# Fitting a helical minibinder to an amino acid racemase

How does a binder grip a surface made largely of charged side chains, amides and exposed backbone, with only small hydrophobic patches between them? Water already suits the polar groups, so whatever displaces it must offer good partners in return. This is the problem posed by a site on an amino acid racemase from Synergistales.

The target sequence, possibly one domain of the protein: MKTIGLLGGLTWESTSEYYKIINEMTHEKMGRRHSASMLIGSFDFDPINQFMGKGQWEEITNEMTNMALKLENSGADCILICCNTLHKVAQDVSKALTKAHLINIIDVVAKEIIDKHVNTVGLLGSTFTMELPFYKEHLQKYGIHSIIPTSEERKFIMDTIENELGVGKINPKSREEFLKIINKLVQQGAEGIILGCTEIPLLLKQKDTLIPLFDSTYLHSQAAVTFSLS

The starting minibinder: DLEEALVEALELAQEAIEYYDRLIRALEGGDDDDDDDRRRRYKSMSSGDRFLAAYYRQRYAAARQLRRMLLQAISRRRMRRRDDDDQ

In silico complex, binder last:
């Protein structure tokens, strides 16, 4: 069993979801009392959040790289950034590693999209994930076209993530609004939807829609377990 | 009813997509091949096999377009029902 390194605290709630999913999948595949071999570097989120708000991506890269190297030196065989948004710096972090493999969430999601024979997807997530070019450009390397909701819809999505889902509130009216947004993306050509944060699957389940949902956190965790047990 | 027929057609479109993908892979190679490997294999194929691969790719593309159209039709129908229920 190879050791999984998590760059976490981004937020801690998202990292606990990774921890739960990875351990559940490891137990399911191995049986008995197996759990995952893991190292977790958990950031204080506030300084990272301040850097993001100021657009200080070089500072974020330095912090993430320093922690990634600590995990690598401690025996992590792979590294996961437990946040879609912070994959903006993933390539730079990956270049600094000499032994461990960074499992890029966008690579994992793209491969599942291709496996489902999908060409165009809607992208839901944080404001930065939806609006910055890094996610779209990375998907385009796979021939995948992504589209995002309108500005007003993106604000609603981010507000729901922060003010409802992030504090454990599941509001059925918000689910209905998410489904309306998804239907509009389908009319624009989306053949599936990326759930680009850990919180959205708390509200929106595959049973709520016929549109394929690509749960980025689940797929990312699955890739880590597959790597660990290979 | 109409929605059930659309969902059934969507499933058939997905089956056709997978069928033609399997036929393309049997002639040209798998998903894990890079573009250079696929180009080499395609160039070494007989002209009949090249024509057949092109035909399967056309069918694959048509099936995907049908799937997209069916998703849009189902989505329009469900949006209309949600709006009516909100009234």

All structures and binding outcomes here are computed predictions, not laboratory measurements.

Each design mutates the template, meaning the best design so far. The binder has 87 residues, and every residue numbered above 100 belongs to the target. At the start, the binder's helix 3 supplies most of the interface, reaching from the target's His117 loop to the helix that carries Glu176, Asn183 and Gln187.

## 1. D21N

Problem: Asp21, in binder helix 1, rests against the target's His117. What happens when D21N removes its charge?

Solution: The ranking is essentially unchanged, and the template stays. Asparagine is close to aspartate in size and meets His117 as before, which suggests that this contact does not need a negative charge.

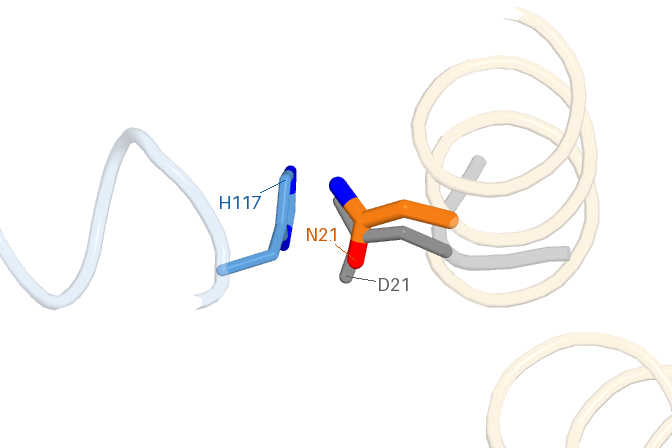
D21N beside target His117, with the old side chain in gray, the new one in orange and the target residue in blue. Throughout, dashed lines are the polar contacts of just the one model drawn; the text counts only contacts that most of the models share.

## 2. I17Q and L71N

Problem: I17Q in helix 1 and L71N in helix 3 exchange hydrocarbon side chains for amides. How does the site respond?

Solution: The predicted loss is large, and both mutations are dropped. In the template, Ile17 lies against His117, while Leu71 grazes Val186, Glu191 and Ile211. The variant cannot be placed reliably on the target. Lost hydrophobic surface is a plausible cause, but neither position can be singled out.

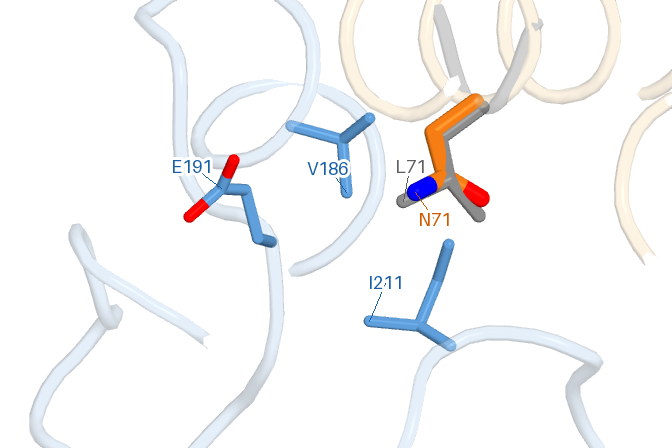
L71N near target Val186, Glu191 and Ile211, with the variant laid onto the earlier design's pose.

## 3. R67V

Problem: What follows when R67V puts a short, branched side chain in place of an arginine in helix 3?

Solution: The design ranks far lower and is discarded. Arg67 hydrogen-bonds to the backbone of target Lys116 and His117, and with valine no dependable binding arrangement emerges. Valine has neither the reach nor the side-chain donors of arginine, so the mutation probably removes an anchor.

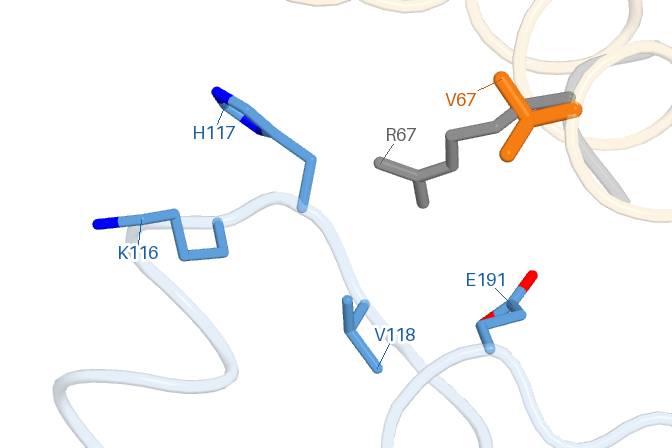
R67V with target Lys116, His117, Val118 and Glu191.

## 4. R64E

Problem: One helical turn earlier, R64E reverses a charge. What does this do?

Solution: The modelled interface deteriorates sharply, so Arg64 stays. The arginine hydrogen-bonds to Asn119 and the backbone of His117, whereas the variant's placement is uncertain. Glutamate cannot donate such bonds and may also be repelled by the target's nearby Glu191.

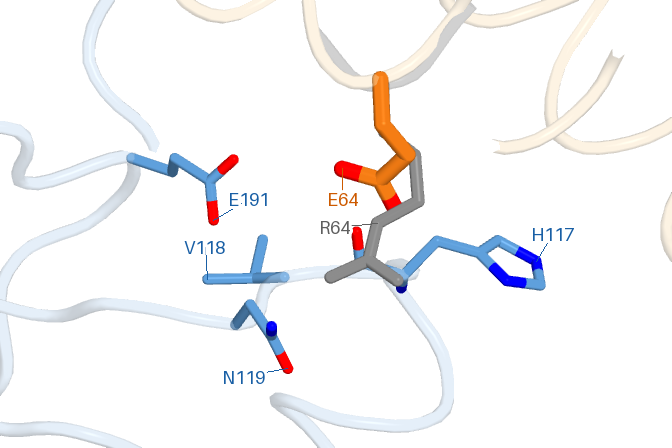
R64E near target His117, Val118, Asn119 and Glu191, with the variant overlaid on the earlier design's pose.

## 5. R67Y and Q72D

Problem: How does helix 3 fare with an aromatic ring from R67Y and an acid from Q72D?

Solution: This design is far inferior by the score and is set aside. Besides replacing Arg67, it removes Gln72, which lies against Val186 and Gln187 and hydrogen-bonds to their backbone. No trustworthy complex is predicted, and either mutation could be responsible.

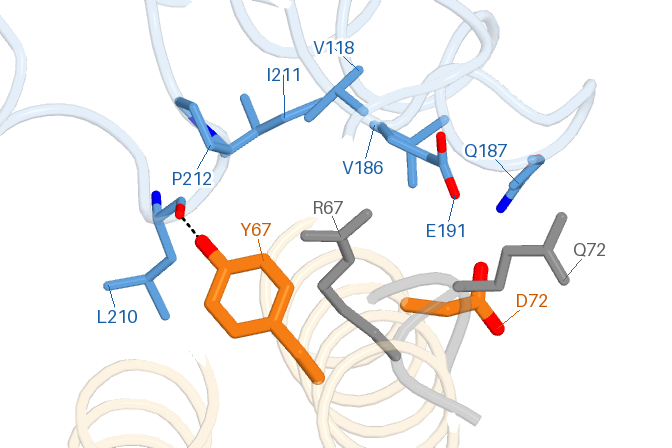
R67Y and Q72D with target Val118, Val186, Gln187, Glu191, Leu210, Ile211 and Pro212.

## 6. R67N and Q72W

Problem: At the same positions, what comes of a small amide, R67N, and a large ring, Q72W?

Solution: The result is expected to be a much weaker binder, and the template stands. Again the binder finds no convincing placement. Asparagine can donate hydrogen bonds but may be too short to reach the target backbone as Arg67 does. The tryptophan's own effect cannot be separated.

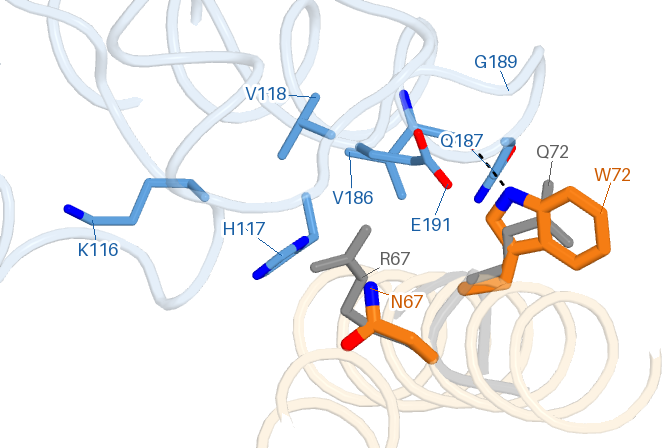
Q72W and R67N with target Lys116, His117, Val118, Val186, Gln187, Gly189 and Glu191.

## 7. L71Y

Problem: L71Y replaces a leucine in helix 3 with tyrosine. What does the extra bulk do?

Solution: It brings a predicted gain, and this design becomes the template. Where Leu71 only brushes the target, Tyr71 settles against Glu191, Ile211 and Pro212. The ring probably fills space that leucine leaves open, and aromatic faces pair well with proline.

Farther along the helix, Met79 gains contact with Leu179 and Lys180. Ser75 loses its hydrogen bonds to Gln187 and the Asn183 backbone, and Arg82 leaves Leu179.

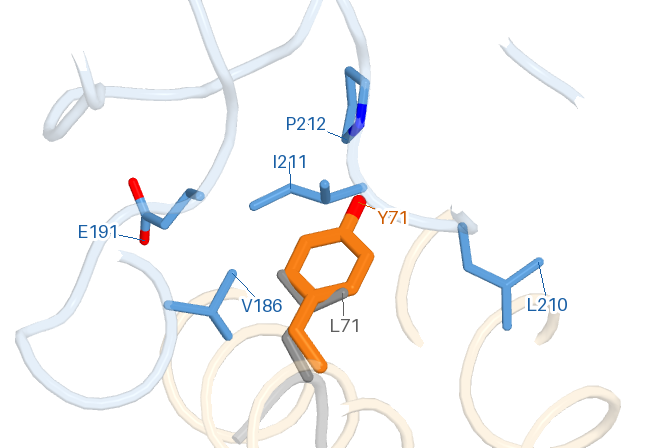
L71Y with target Val186, Glu191, Leu210, Ile211 and Pro212.

## 8. D33E, R67H and Y71F

Problem: What results from D33E in a binder loop, combined with R67H and Y71F in helix 3?

Solution: A large predicted loss follows, and none is kept. Asp33 has no steady contact to lose, but Arg67 and Tyr71 both engage the target. The variant's placement is too uncertain to show new contacts. Every design lacking Arg67 has fallen steeply, which casts suspicion on R67H without clearing the others.

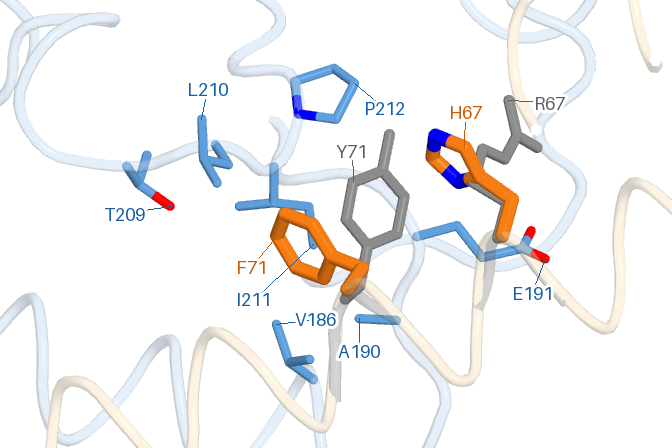
Y71F and R67H laid onto the earlier design's pose, with target Val186, Ala190, Glu191, Thr209, Leu210, Ile211 and Pro212.

## 9. L66A

Problem: L66A trims the residue next to Arg67. How does the design compare?

Solution: It ranks about level with the template, which is retained. Neither Leu66 nor Ala66 touches the target consistently. Neighbours in a helix point roughly 100 degrees apart, so they can have very different roles.

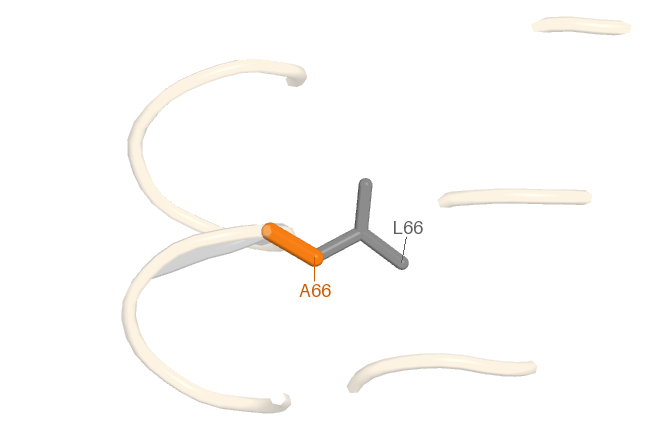
L66A, with no target residue close enough to be drawn.

## 10. D33Y, D35L and M79I

Problem: D33Y in the loop and D35L in helix 2 replace acids, while M79I adds branching in helix 3. What is their joint effect?

Solution: The modelled interface improves, and all three enter the template. Unlike Asp33, Tyr33 reaches the target, lying against Lys111, Ile114 and Asp115 and hydrogen-bonding to Asp115. Leu35 skims Lys141, Tyr142 and Gly143, where Asp35 has no steady contact. Ile79 keeps methionine's partners, Leu179, Lys180 and Asn183.

Elsewhere, Asp83 gains a salt bridge with Lys180 and the Arg76 backbone bonds to Asn183, while Leu10 eases off Leu210 and Arg64 loses its bond to Asn119. The new patch around Tyr33 is a plausible source of the gain, although no mutation is isolated.

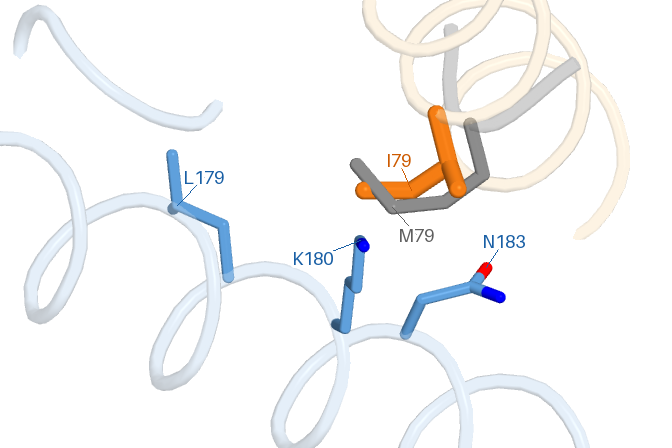
M79I with target Leu179, Lys180 and Asn183.

## 11. Y60H, R76H and R82L

Problem: How does the ranking respond to Y60H, R76H and R82L, spread along helix 3?

Solution: It hardly moves, and the template is unchanged. His60 only grazes His117, losing tyrosine's hydrogen bond. His76 keeps the backbone bond to Asn183 but loses the bond to Gln187, and Leu82 touches Glu176 without arginine's salt bridge. These polar links seem dispensable, perhaps because water replaces them readily, though opposing effects could also cancel.

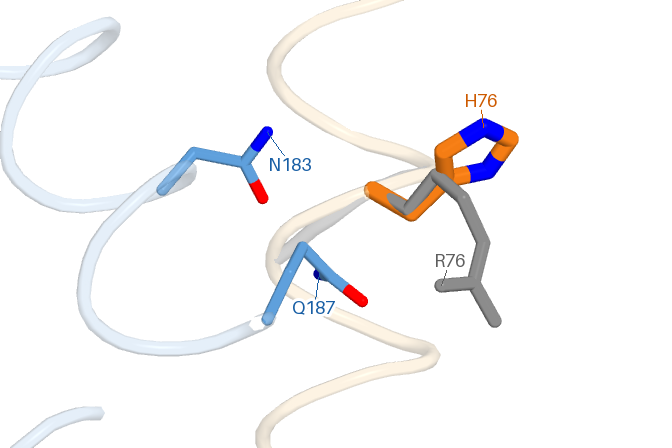
R76H with target Asn183 and Gln187.

## 12. Y33E and I79F

Problem: Y33E takes a ring out of the loop, and I79F adds one to helix 3. Where does the balance fall?

Solution: The design is inferior by the score and is not kept. Glu33 holds none of tyrosine's contacts, and its charge may be unwelcome near Asp115. Phe79 meets the same residues as Ile79, but the Arg76 backbone bond to Asn183 and the Asp83 bridge to Lys180 disappear. Both mutations may contribute.

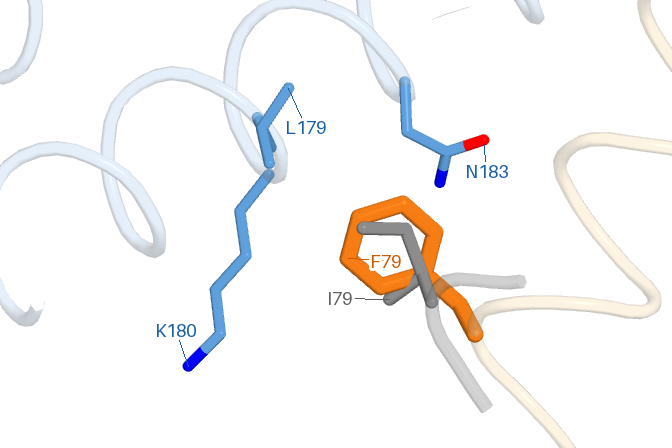
I79F with target Leu179, Lys180 and Asn183.

## 13. L10M, R68F and Q72L

Problem: What if R68F and Q72L make helix 3 more hydrophobic, alongside L10M in helix 1?

Solution: The design ranks far lower, leaving the template in place. Met10 sits more closely on Leu210, Phe68 covers Val186, Gly189 and Glu191, and Leu72 still meets Val186 and Gln187. However, Arg68's salt bridge with Glu191 and Gln72's hydrogen bonds are gone. Arg76 also loses its bonds to Asn183 and Gln187, and Tyr71 leaves Glu191. Covering polar target groups without offering them partners may explain the loss.

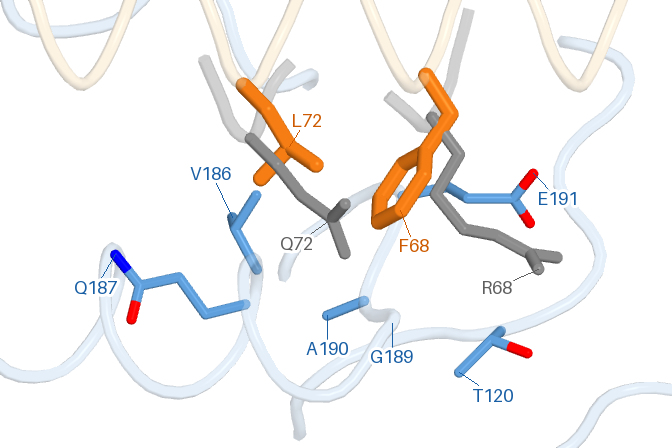
R68F and Q72L with target Thr120, Val186, Gln187, Gly189, Ala190 and Glu191.

## 14. R82P

Problem: What does R82P do near the end of helix 3?

Solution: It gives a predicted loss and is rejected. Pro82 gives up arginine's contact with Glu176, Ile79 leaves Leu179 and Lys180, and the Arg76 backbone bond to Asn183 goes, although Ser75 gains contacts with Asn183 and Gln187. Since design 11 tolerates leucine here, proline's disturbance of the helix is a likelier cause than the missing salt bridge.

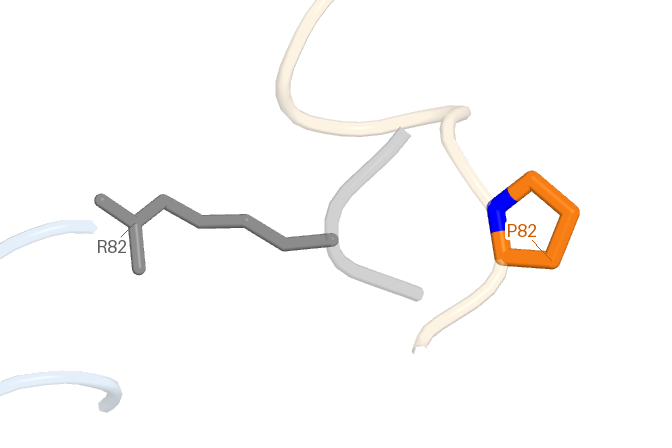
R82P, with the old binder laid onto the new pose and no target residue near enough to be drawn.

## 15. S75G and R76T

Problem: S75G and R76T shrink adjacent residues in helix 3. How does the pair fare?

Solution: The variant is expected to be a weaker binder and is not adopted. Gly75 loses serine's hydrogen bond to Asn183. Thr76 still bonds to Gln187 but lacks the backbone bond to Asn183. The looser hold on Asn183 may matter, as may glycine's tendency to destabilize helices.

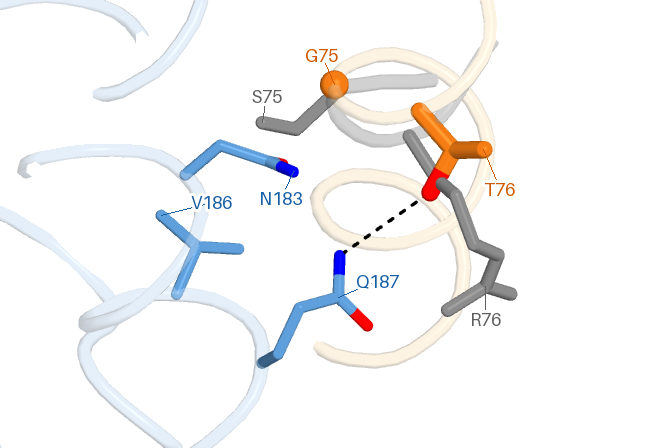
R76T and S75G with target Asn183, Val186 and Gln187.

## 16. Y33W and Y60F

Problem: Y33W in the loop and Y60F in helix 3 swap tyrosines for other aromatics. What changes?

Solution: The modelled interface deteriorates, so both tyrosines stay. Trp33 touches Ile114 and Tyr142 but loses Lys111 and Asp115, including the hydrogen bond. Phe60 rests on His117 without bonding to it. New contacts from Leu10 to Leu210 and from Arg64 to His117 and Asn119 do not compensate. Design 11 tolerates losing Tyr60's bond, which points tentatively to position 33.

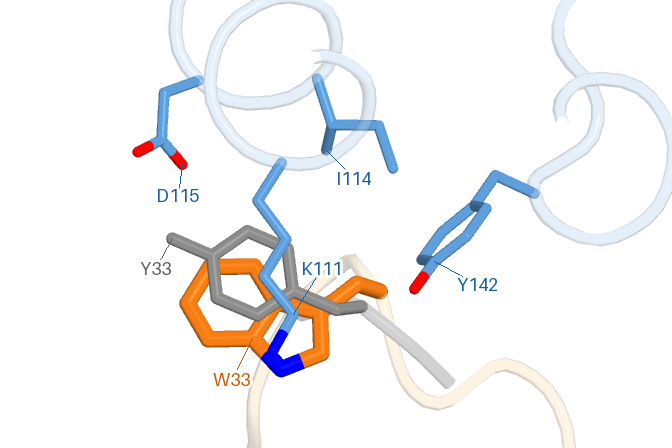
Y33W with target Lys111, Ile114, Asp115 and Tyr142.

## 17. Q72F and R76T

Problem: What happens when R76T is paired with Q72F, one helical turn away?

Solution: The design is superior by the score and becomes the template. Phe72 gives up glutamine's hydrogen bonds and lies against Asn183 and Gln187, while Thr76 bonds to Asn183 and no longer to Gln187. Arg68 trades its Glu191 salt bridge for hydrogen bonds to the backbone of Val186 and Gln187. Arg64 loses its bond to the His117 backbone, and Tyr71 leaves Glu191.

Arg68 thus appears to take over Gln72's role, which Phe68 cannot do in design 13. Neither mutation is tested alone, so the credit belongs to the pair.

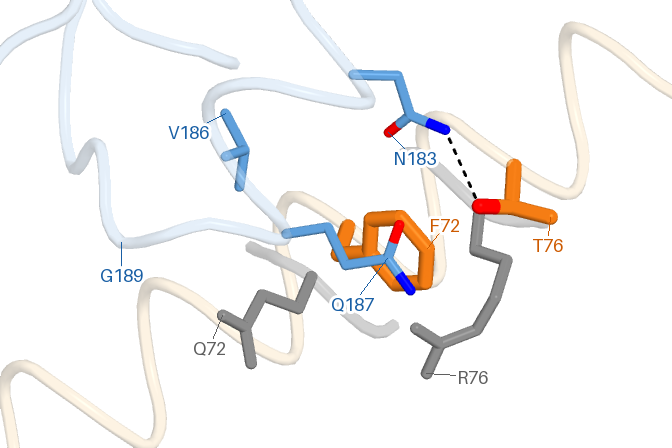
Q72F and R76T with target Asn183, Val186, Gln187 and Gly189.

## What this target wants from a binder

Design 17 is the best overall and ranks far higher than the start. It carries D33Y, D35L, L71Y, Q72F, R76T and M79I.

Its sequence: DLEEALVEALELAQEAIEYYDRLIRALEGGDDYDLDDRRRRYKSMSSGDRFLAAYYRQRYAAARQLRRMLYFAISTRRIRRRDDDDQ

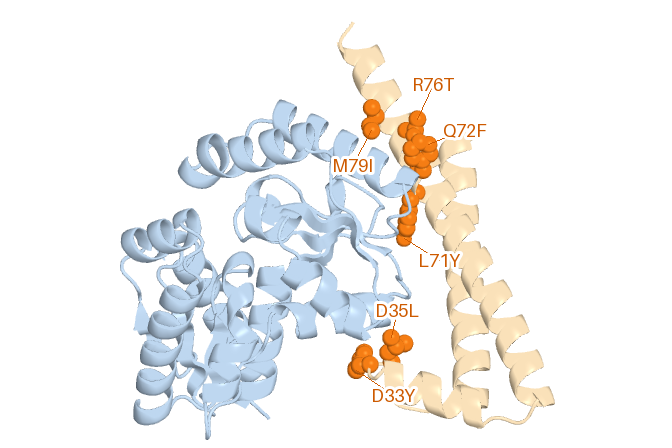
The whole final complex, with the target in pale blue, the binder in pale orange and side chains that differ from the start as orange spheres.

The predictions favor long, positive hydrogen-bond donors at binder positions 64, 67 and 68. In the final complex, Arg64 and Arg67 pair with the target's Glu191, while Arg67 and Arg68 bond to exposed target backbone. Single mutations support Arg64 and Arg67, whereas the case for Arg68 is indirect.

Around these arginines, the predictions favor aromatic rings, most clearly Tyr71 against Leu210, Ile211 and Pro212. Combined mutations also support Tyr33, which both covers Ile114 and bonds to Asp115, and Phe72 alongside Thr76. The small hydroxyl side chains of Ser75 and Thr76 serve Asn183, with Ile79 packed nearby. Positions 21 and 66 appear more permissive.

The changes to avoid, on these predictions, are replacing Arg67, placing an acid at 64 or 33, and stripping the donors from 68 and 72 together. Proline at 82, and probably glycine at 75, are also disfavored in the helix that carries most of the interface.